Target, a DUF1722 domain-containing protein from Macrococcus: MDNSKEQKKAVEKRWREEKYKVMYYSQQHYNSIRQLMKNQLADIDRLNREIAEAYSIEPTHGSMVNTFQHIWGYFKKKATEEEKKHILNLIDALPSSNDALITELSQLAIQYEIQYLKDSSLLKAPLH

Starting minibinder, 64 residues: SLRERLREIRRELYDRVLDLYPPDPEPEAAAAGGGTPEEDIRDFLFYPIMEIFDALFAAADAAQ

The predicted pose of the binder on its target:
């Protein structure tokens, strides 16, 4: 019982950290894992396999835009009009603006103290 | 241009969804894994925006 509770905690933490990177690579995997989480997934090895599968998929222009729009939503009410214009222009410039978006959104997450985004793997590491 | 107008419409659609269903910056309950109903609705609305505009841009490219 306690092992299952420990696994559920690990699954929840891992999913919170990886969900936007999964979305970036594969909307299908994002949707599937969301369903597993709604069904109280408590198997960390299953979660890690699903995440690894997602990361093997080639991201599309649409999945990149969709992901950065999700992340941008966290700042929309706090950011200045200049920051909004700049970020949205970077989103329109995808895929070439990818590295700039990650860098600048990571900086905004620190500036506006949004811990959920500071813990996100997408904003912590280059995507190669 | 058509592509520029399509990008403006896409941007507007995302913006309206975020106005209606803004993310919770302190998602303690959502972090329990299932998400909130608002998050579900936002995801439900975001997904077809992505799919429709992927198709529209592909159609625009094919017409050239």
């Amino acid at each position: 019982m306690d092992n299952s509770k420990e696994q559920k905690k690990a699954v929840e933490k891992r999913w919170r950290e990886e969900k936007y990177k999964v979305m970036y690579y594969s909307q299908q995997h994002y949707n599937s894992i969301r369903q597993l989480m709604k069904n109280q997934l408590a198997d960390i090895d299953r979660l890690n396999r699903e995440i690894a599968e997602a990361y093997s998929i080639e991201p599309t222009h649409g999945s990149m835009v969709n992901t950065f729009q999700h992340i941008w939503g966290y700042f929309k009410k706090k950011a200045t009009e200049e920051e909004k214009k700049h970020i949205l222009n970077l989103i329109d410039a995808l895929p070439s603006s990818n590295d700039a978006l990650i860098t600048e959104l990571s900086q905004l997450a620190i500036q506006y103290e949004i811990q959920y985004l500071k813990d996100s793997s997408l904003l912590k590491a280059p995507l190669h | 241009s058509l592509r520029e107008r399509l990008r403006e419409i896409r941007r507007e659609l995302y913006d309206r969804v975020l106005d209606l269903y803004p993310p919770d910056p302190e998602p303690e309950a959502a972090a329990a894994g299932g998400g909130t109903p608002e998050e579900d609705i936002r995801d439900f609305l975001f997904y077809p925006i992505m799919e429709i505009f992927d198709a529209l841009f592909a159609a625009a490219d094919a017409a050239q």

The site is largely helical. The binder's first helix lies against target V65, N66, Q69, K76 and D92, its third helix meets target Q27, Y30, R34 and H70, and the stretch between them, which includes the second helix, passes target Y74 and Y116. None of these binders has been made or assayed, so all structures and binding effects are predictions.

## Mutant 1

What does A to E at position 32, in a binder loop, do?

Prediction: The rank hardly moves. The alanine only grazes target E12, and the glutamate puts a like charge near it, at no evident cost. The starting design remains the running best.

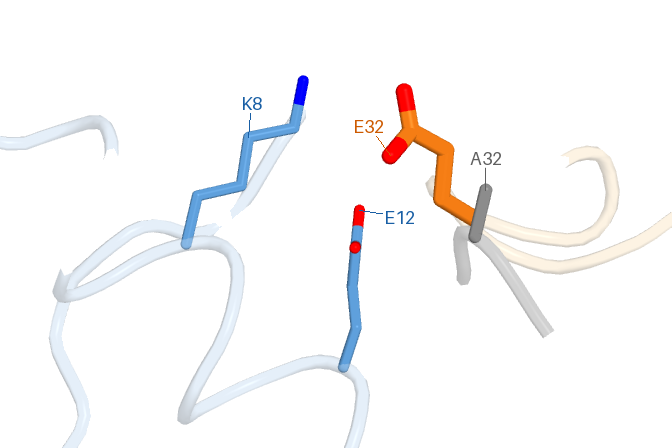
A to E at position 32, with the old side chain gray, the new one orange, and target K8 and E12 blue. Here and below, any dashes link polar atoms that lie close in one sampled model; the text goes by what most predictions agree on, which may be fewer bonds.

## Mutant 2

How does Y to S at position 14, in the first helix, fare?

Prediction: The modelled interface deteriorates sharply. The tyrosine hydrogen-bonds to target N66 and rests against Q69. Serine hydrogen-bonds to Q69 instead, and is probably too short to reach N66 or replace the ring's packing.

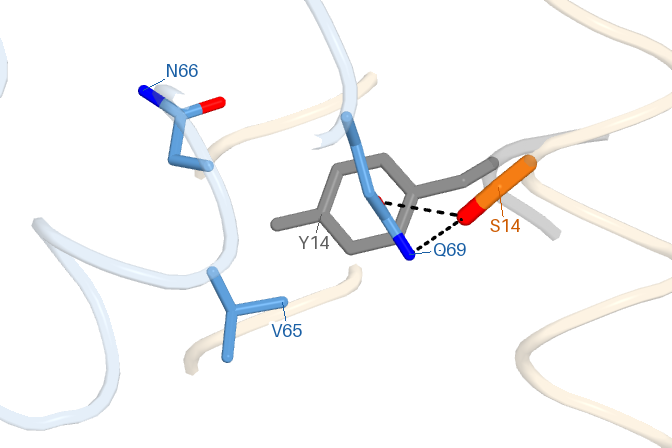
Y to S at position 14, beside target V65, N66 and Q69.

## Mutant 3

What about Y to Q at position 14?

Prediction: This mutant ranks worse. Glutamine keeps both the hydrogen bond to target N66 and the packing on Q69, which suggests that the ring itself matters. Nearby, binder D15 loses its salt bridge to target K84.

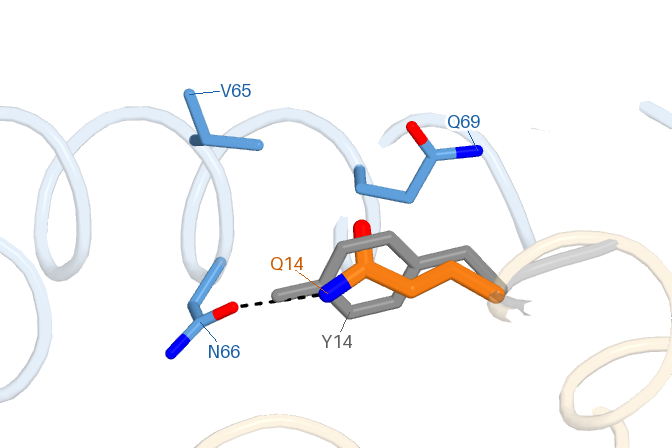
Y to Q at position 14, with target V65, N66 and Q69.

## Mutant 4

And Y to M at position 14?

Prediction: The modelled interaction gets much weaker. Methionine still lies against target Q69 but makes no hydrogen bond to N66. Serine and methionine both lose that bond and fare worse than glutamine, so it appears important.

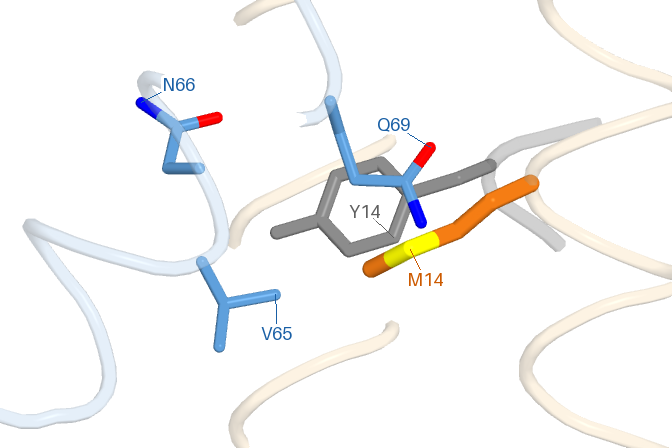
Y to M at position 14, near target V65, N66 and Q69.

## Mutant 5

What follows from D to E at position 19, in the first helix?

Prediction: Modelled binding is essentially unchanged. The salt bridge to target K76 gives way to simple packing, perhaps tolerated because binder D15 also pairs with that lysine. Aspartate stays.

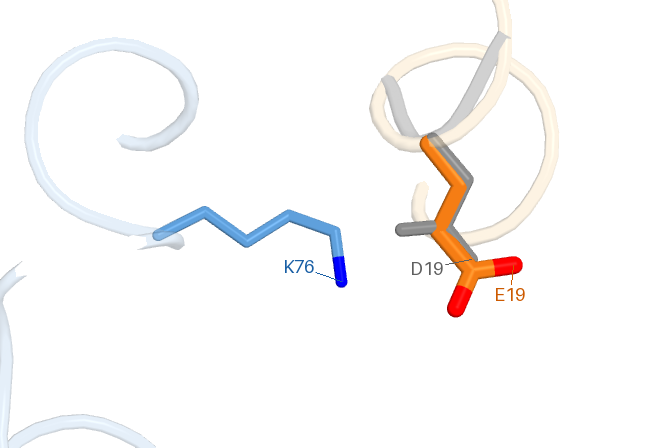
D to E at position 19, beside target K76.

## Mutant 6

How does P to L at position 25, in the second helix, compare?

Prediction: It ranks about level and is not kept. Proline only brushes target Y74 and I114, and leucine finds no lasting contact, so little is exchanged.

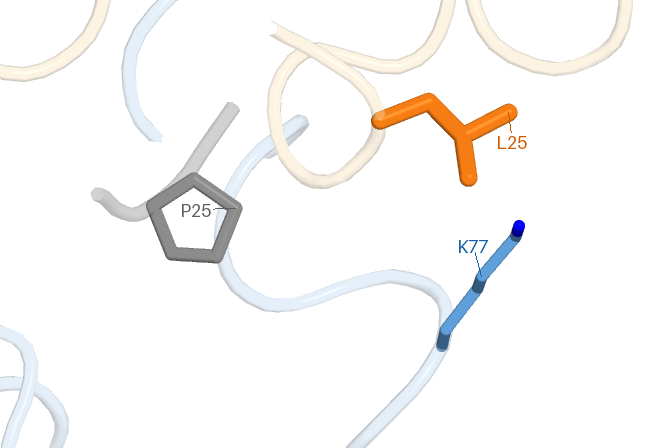
P to L at position 25 near target K77, with the old binder overlaid on the new pose.

## Mutant 7

What happens with R to A at position 7, L to E at position 18 and R to F at position 42?

Prediction: The mutant ranks far worse. Beforehand, first-helix R7 and L18 rest on target D92 and G73 respectively, while third-helix R42 skims target H70. The mutant cannot be placed reliably. Burying a charge against G73 could be costly, but no substitution can be blamed alone.

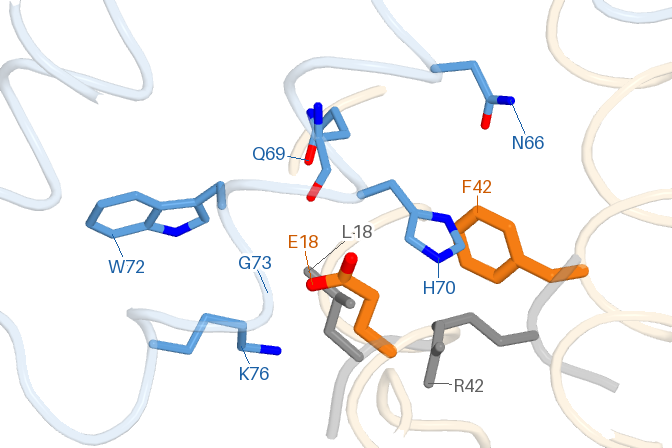
L to E at position 18 and R to F at position 42, with target residues including H70 and G73.

## Mutant 8

What comes of G to F at position 35, D to L at position 40 and M to K at position 50?

Prediction: Together they are predicted to boost binding. Loop residue 35 loses its faint touch on target R34. In the third helix, residue 40 gives up salt bridges to target R34 and K38, while K50 lies along target Q27, G62, S63 and N66 as methionine does. These contacts do not explain the gain. All three substitutions enter the running best.

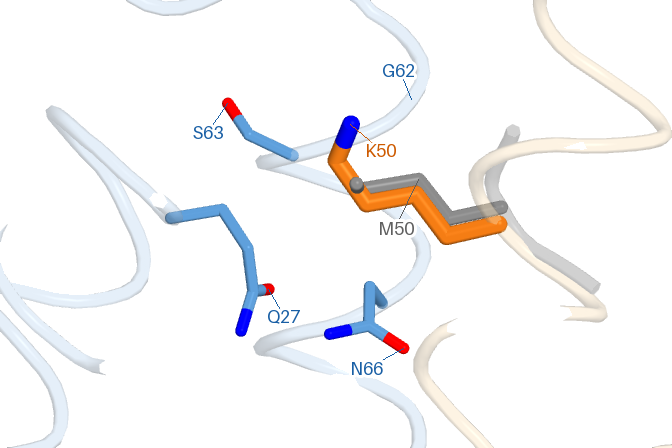
M to K at position 50, among target Q27, G62, S63 and N66.

## Mutant 9

What is the effect of F to D at position 44, in the third helix?

Prediction: The modelled interface improves. Phenylalanine hardly reaches target R34, whereas aspartate forms a salt bridge with it, and binder L40 now settles against the same arginine. Charge pairing is the likely reason, and D44 is carried forward.

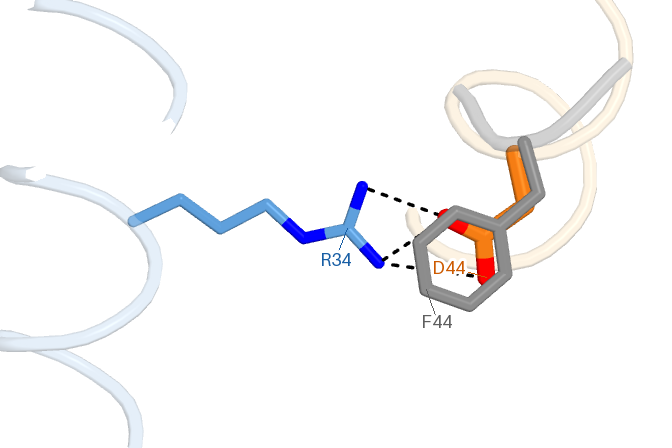
F to D at position 44, beside target R34.

## Mutant 10

How do Y to R at position 14, D to H at position 44 and F to M at position 46 fare together?

Prediction: They are predicted to diminish binding greatly. In the running best, Y14 bonds to target N66, D44 pairs with target R34, and F46 covers target Q69 and H70. No trustworthy pose emerges for the mutant, so its contacts are unknown, though the earlier results make losing Y14 a suspect.

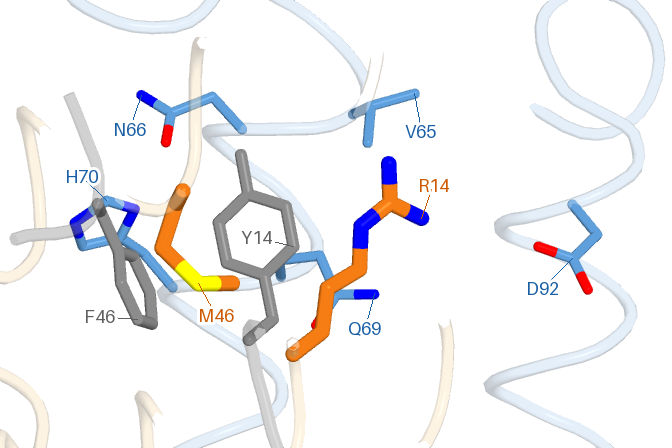
Y to R at position 14 and F to M at position 46, with target residues including N66, Q69 and H70.

## Mutant 11

What does K to N at position 50 do?

Prediction: The modelled interaction gets far weaker. Asparagine still touches target G62 and N66 but loses Q27 and S63, and binder Y14 loses its hydrogen bond to N66. Since methionine and lysine both span this patch, length probably matters more than charge.

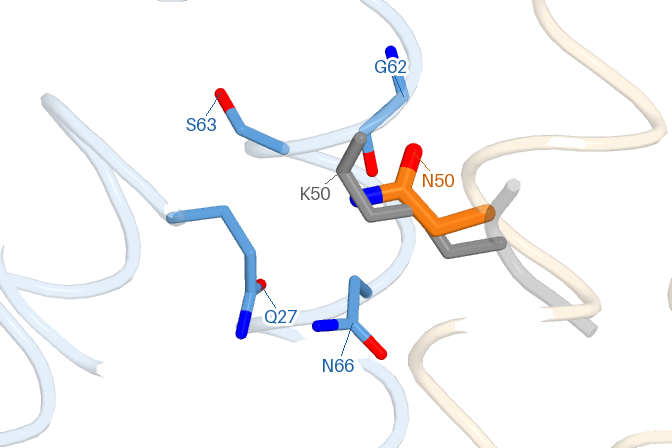
K to N at position 50, among target Q27, G62, S63 and N66.

## Mutant 12

How does D to E at position 19 behave in the present running best?

Prediction: Again the rank holds steady. Glutamate loses the salt bridge and scarcely meets target K76, suggesting that this pairing is dispensable. The substitution is not kept.

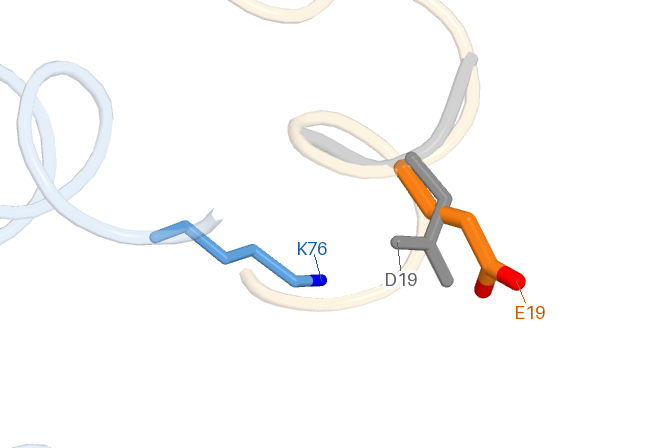
D to E at position 19, with target K76.

## Mutant 13

What follows from the reversal F to G at position 35?

Prediction: Modelled binding barely changes. By now the phenylalanine lies against target W15 and R34, and glycine gives up both. F35 stays, but the gain in mutant 8 more plausibly comes from position 40, position 50 or both.

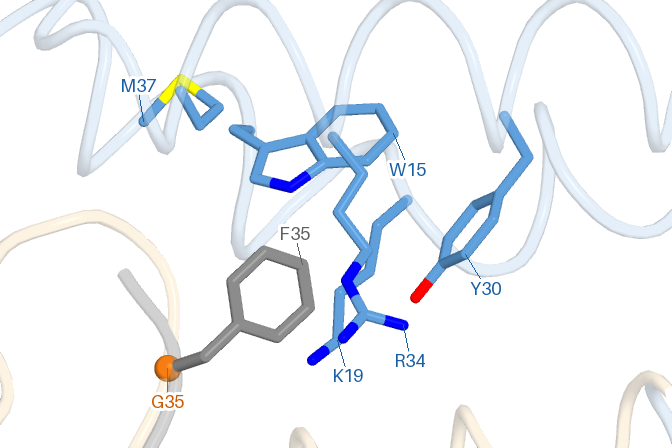
F to G at position 35, with target residues including W15, R34 and M37.

## Mutant 14

What happens with L to V at position 18, G to E at position 33 and D to S at position 44?

Prediction: The modelled interface deteriorates severely. The running best has L18 against target G73 and K76, loop residue G33 near target E12, and D44 paired with target R34. Lost packing, charge repulsion and a missing salt bridge could each contribute, but the mutant's placement is too uncertain to tell.

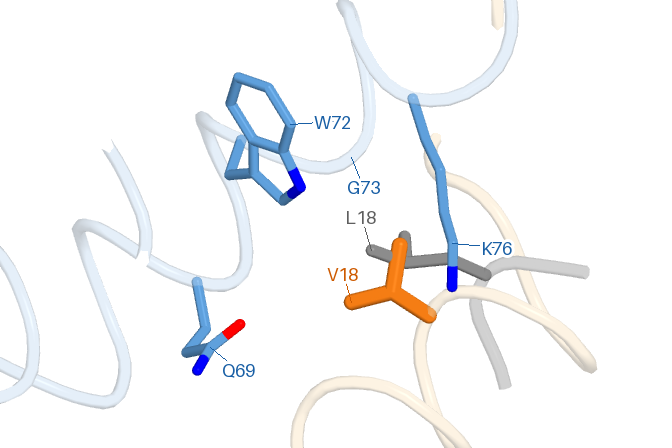
L to V at position 18, near target Q69, W72, G73 and K76.

## Mutant 15

How does G to I at position 34, in the loop, compare?

Prediction: It ranks about the same. Glycine has no stable contact here, while isoleucine leans on target E12 and M37. Extra packing from this loop seems to add little, and glycine stays.

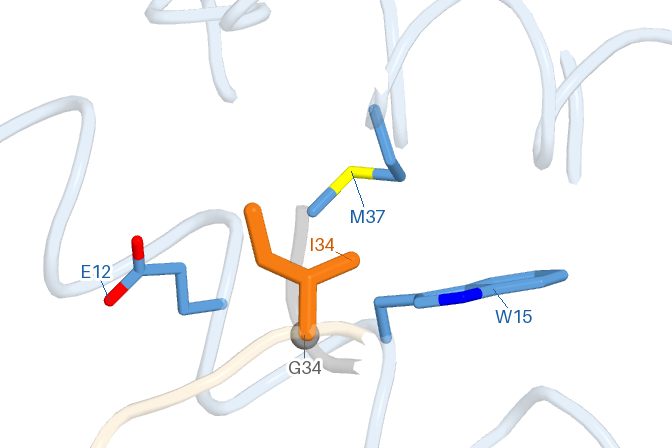
G to I at position 34, near target E12, W15 and M37.

## Mutant 16

What about D to W at position 44?

Prediction: The modelled interaction gets weaker. Tryptophan loses the salt bridge to target R34 and finds no steady partner, and binder L40 also slips off that arginine. As with phenylalanine, aromatic bulk appears a poor substitute for negative charge.

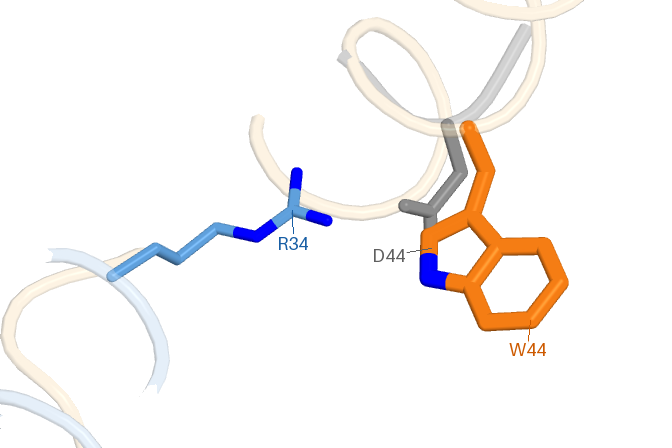
D to W at position 44, beside target R34.

## Mutant 17

What is the effect of P to A at position 27, in the second helix?

Prediction: The mutant ranks better and becomes the running best. Alanine gives up the proline's contact with target Y116, but binder P25 now rests on target Y74 and Y116, and binder E28 hydrogen-bonds to Y74. Removing a rigid proline may let the helix seat its other residues more closely.

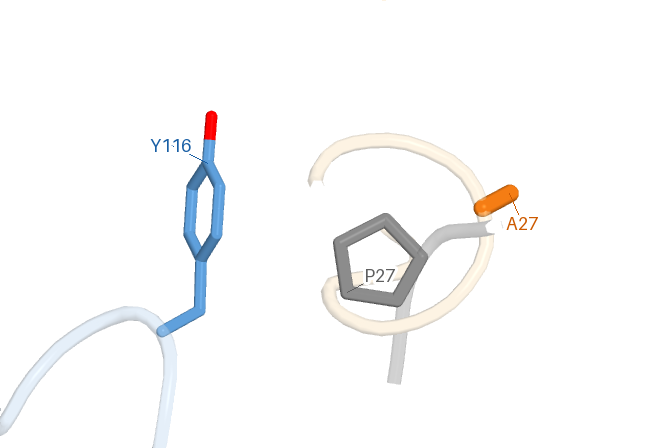
P to A at position 27, beside target Y116.

## Mutant 18

What does Y to E at position 47, in the third helix, do?

Prediction: The modelled interface is about as good as before. Glutamate keeps the packing on target Q27 and adds a hydrogen bond to N31, possibly offset by binder K50 losing touch with Q27. Tyrosine is retained.

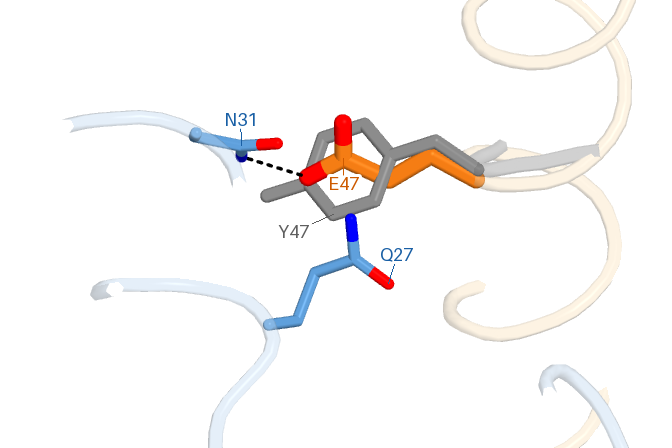
Y to E at position 47, with target Q27 and N31.

## Mutant 19

How does F to M at position 46, in the third helix, fare alone?

Prediction: There is no clear change in rank, and phenylalanine stays. Methionine covers target Q69 and H70 as the ring does, so either large hydrophobic side chain seems to serve. This points to position 14, position 44 or both for the loss in mutant 10.

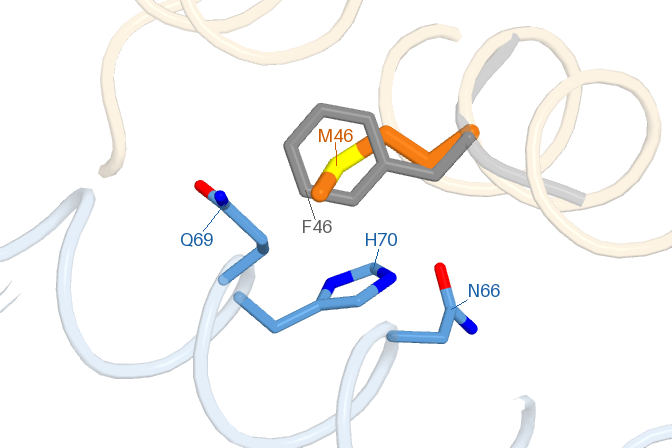
F to M at position 46, near target N66, Q69 and H70.

## The resulting design

The overall best is mutant 17, which ranks far better than the start and has a confidently predicted interface. It carries P to A at position 27, G to F at position 35, D to L at position 40, F to D at position 44 and M to K at position 50.

Its sequence: SLRERLREIRRELYDRVLDLYPPDPEAEAAAAGGFTPEELIRDDLFYPIKEIFDALFAAADAAQ

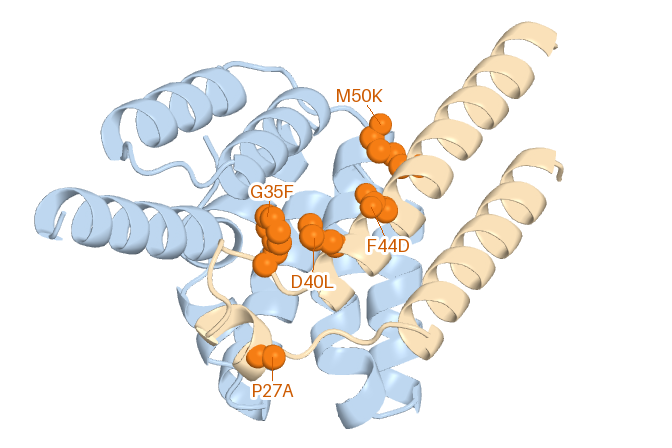
The whole final complex, with the target pale blue, the binder pale orange, and side chains that differ from the start as orange spheres.

## What this target wants

Around target N66 and Q69, the predictions favor tyrosine at binder position 14, which offers both a ring and a hydrogen bond, and a long side chain such as lysine at position 50. At target R34, they favor aspartate at position 44, alongside binder D43. Near target Y74 and Y116, they prefer alanine to proline at position 27, apparently for its effect on neighboring residues. Binder R11, D15 and L18 also line the modelled interface, though none is varied alone.

Binder positions 19, 25, 32, 34, 35, 46 and 47 tolerate the substitutions tried. The changes to avoid, by these predictions, are replacing Y14, shortening residue 50 and putting an aromatic side chain at position 44.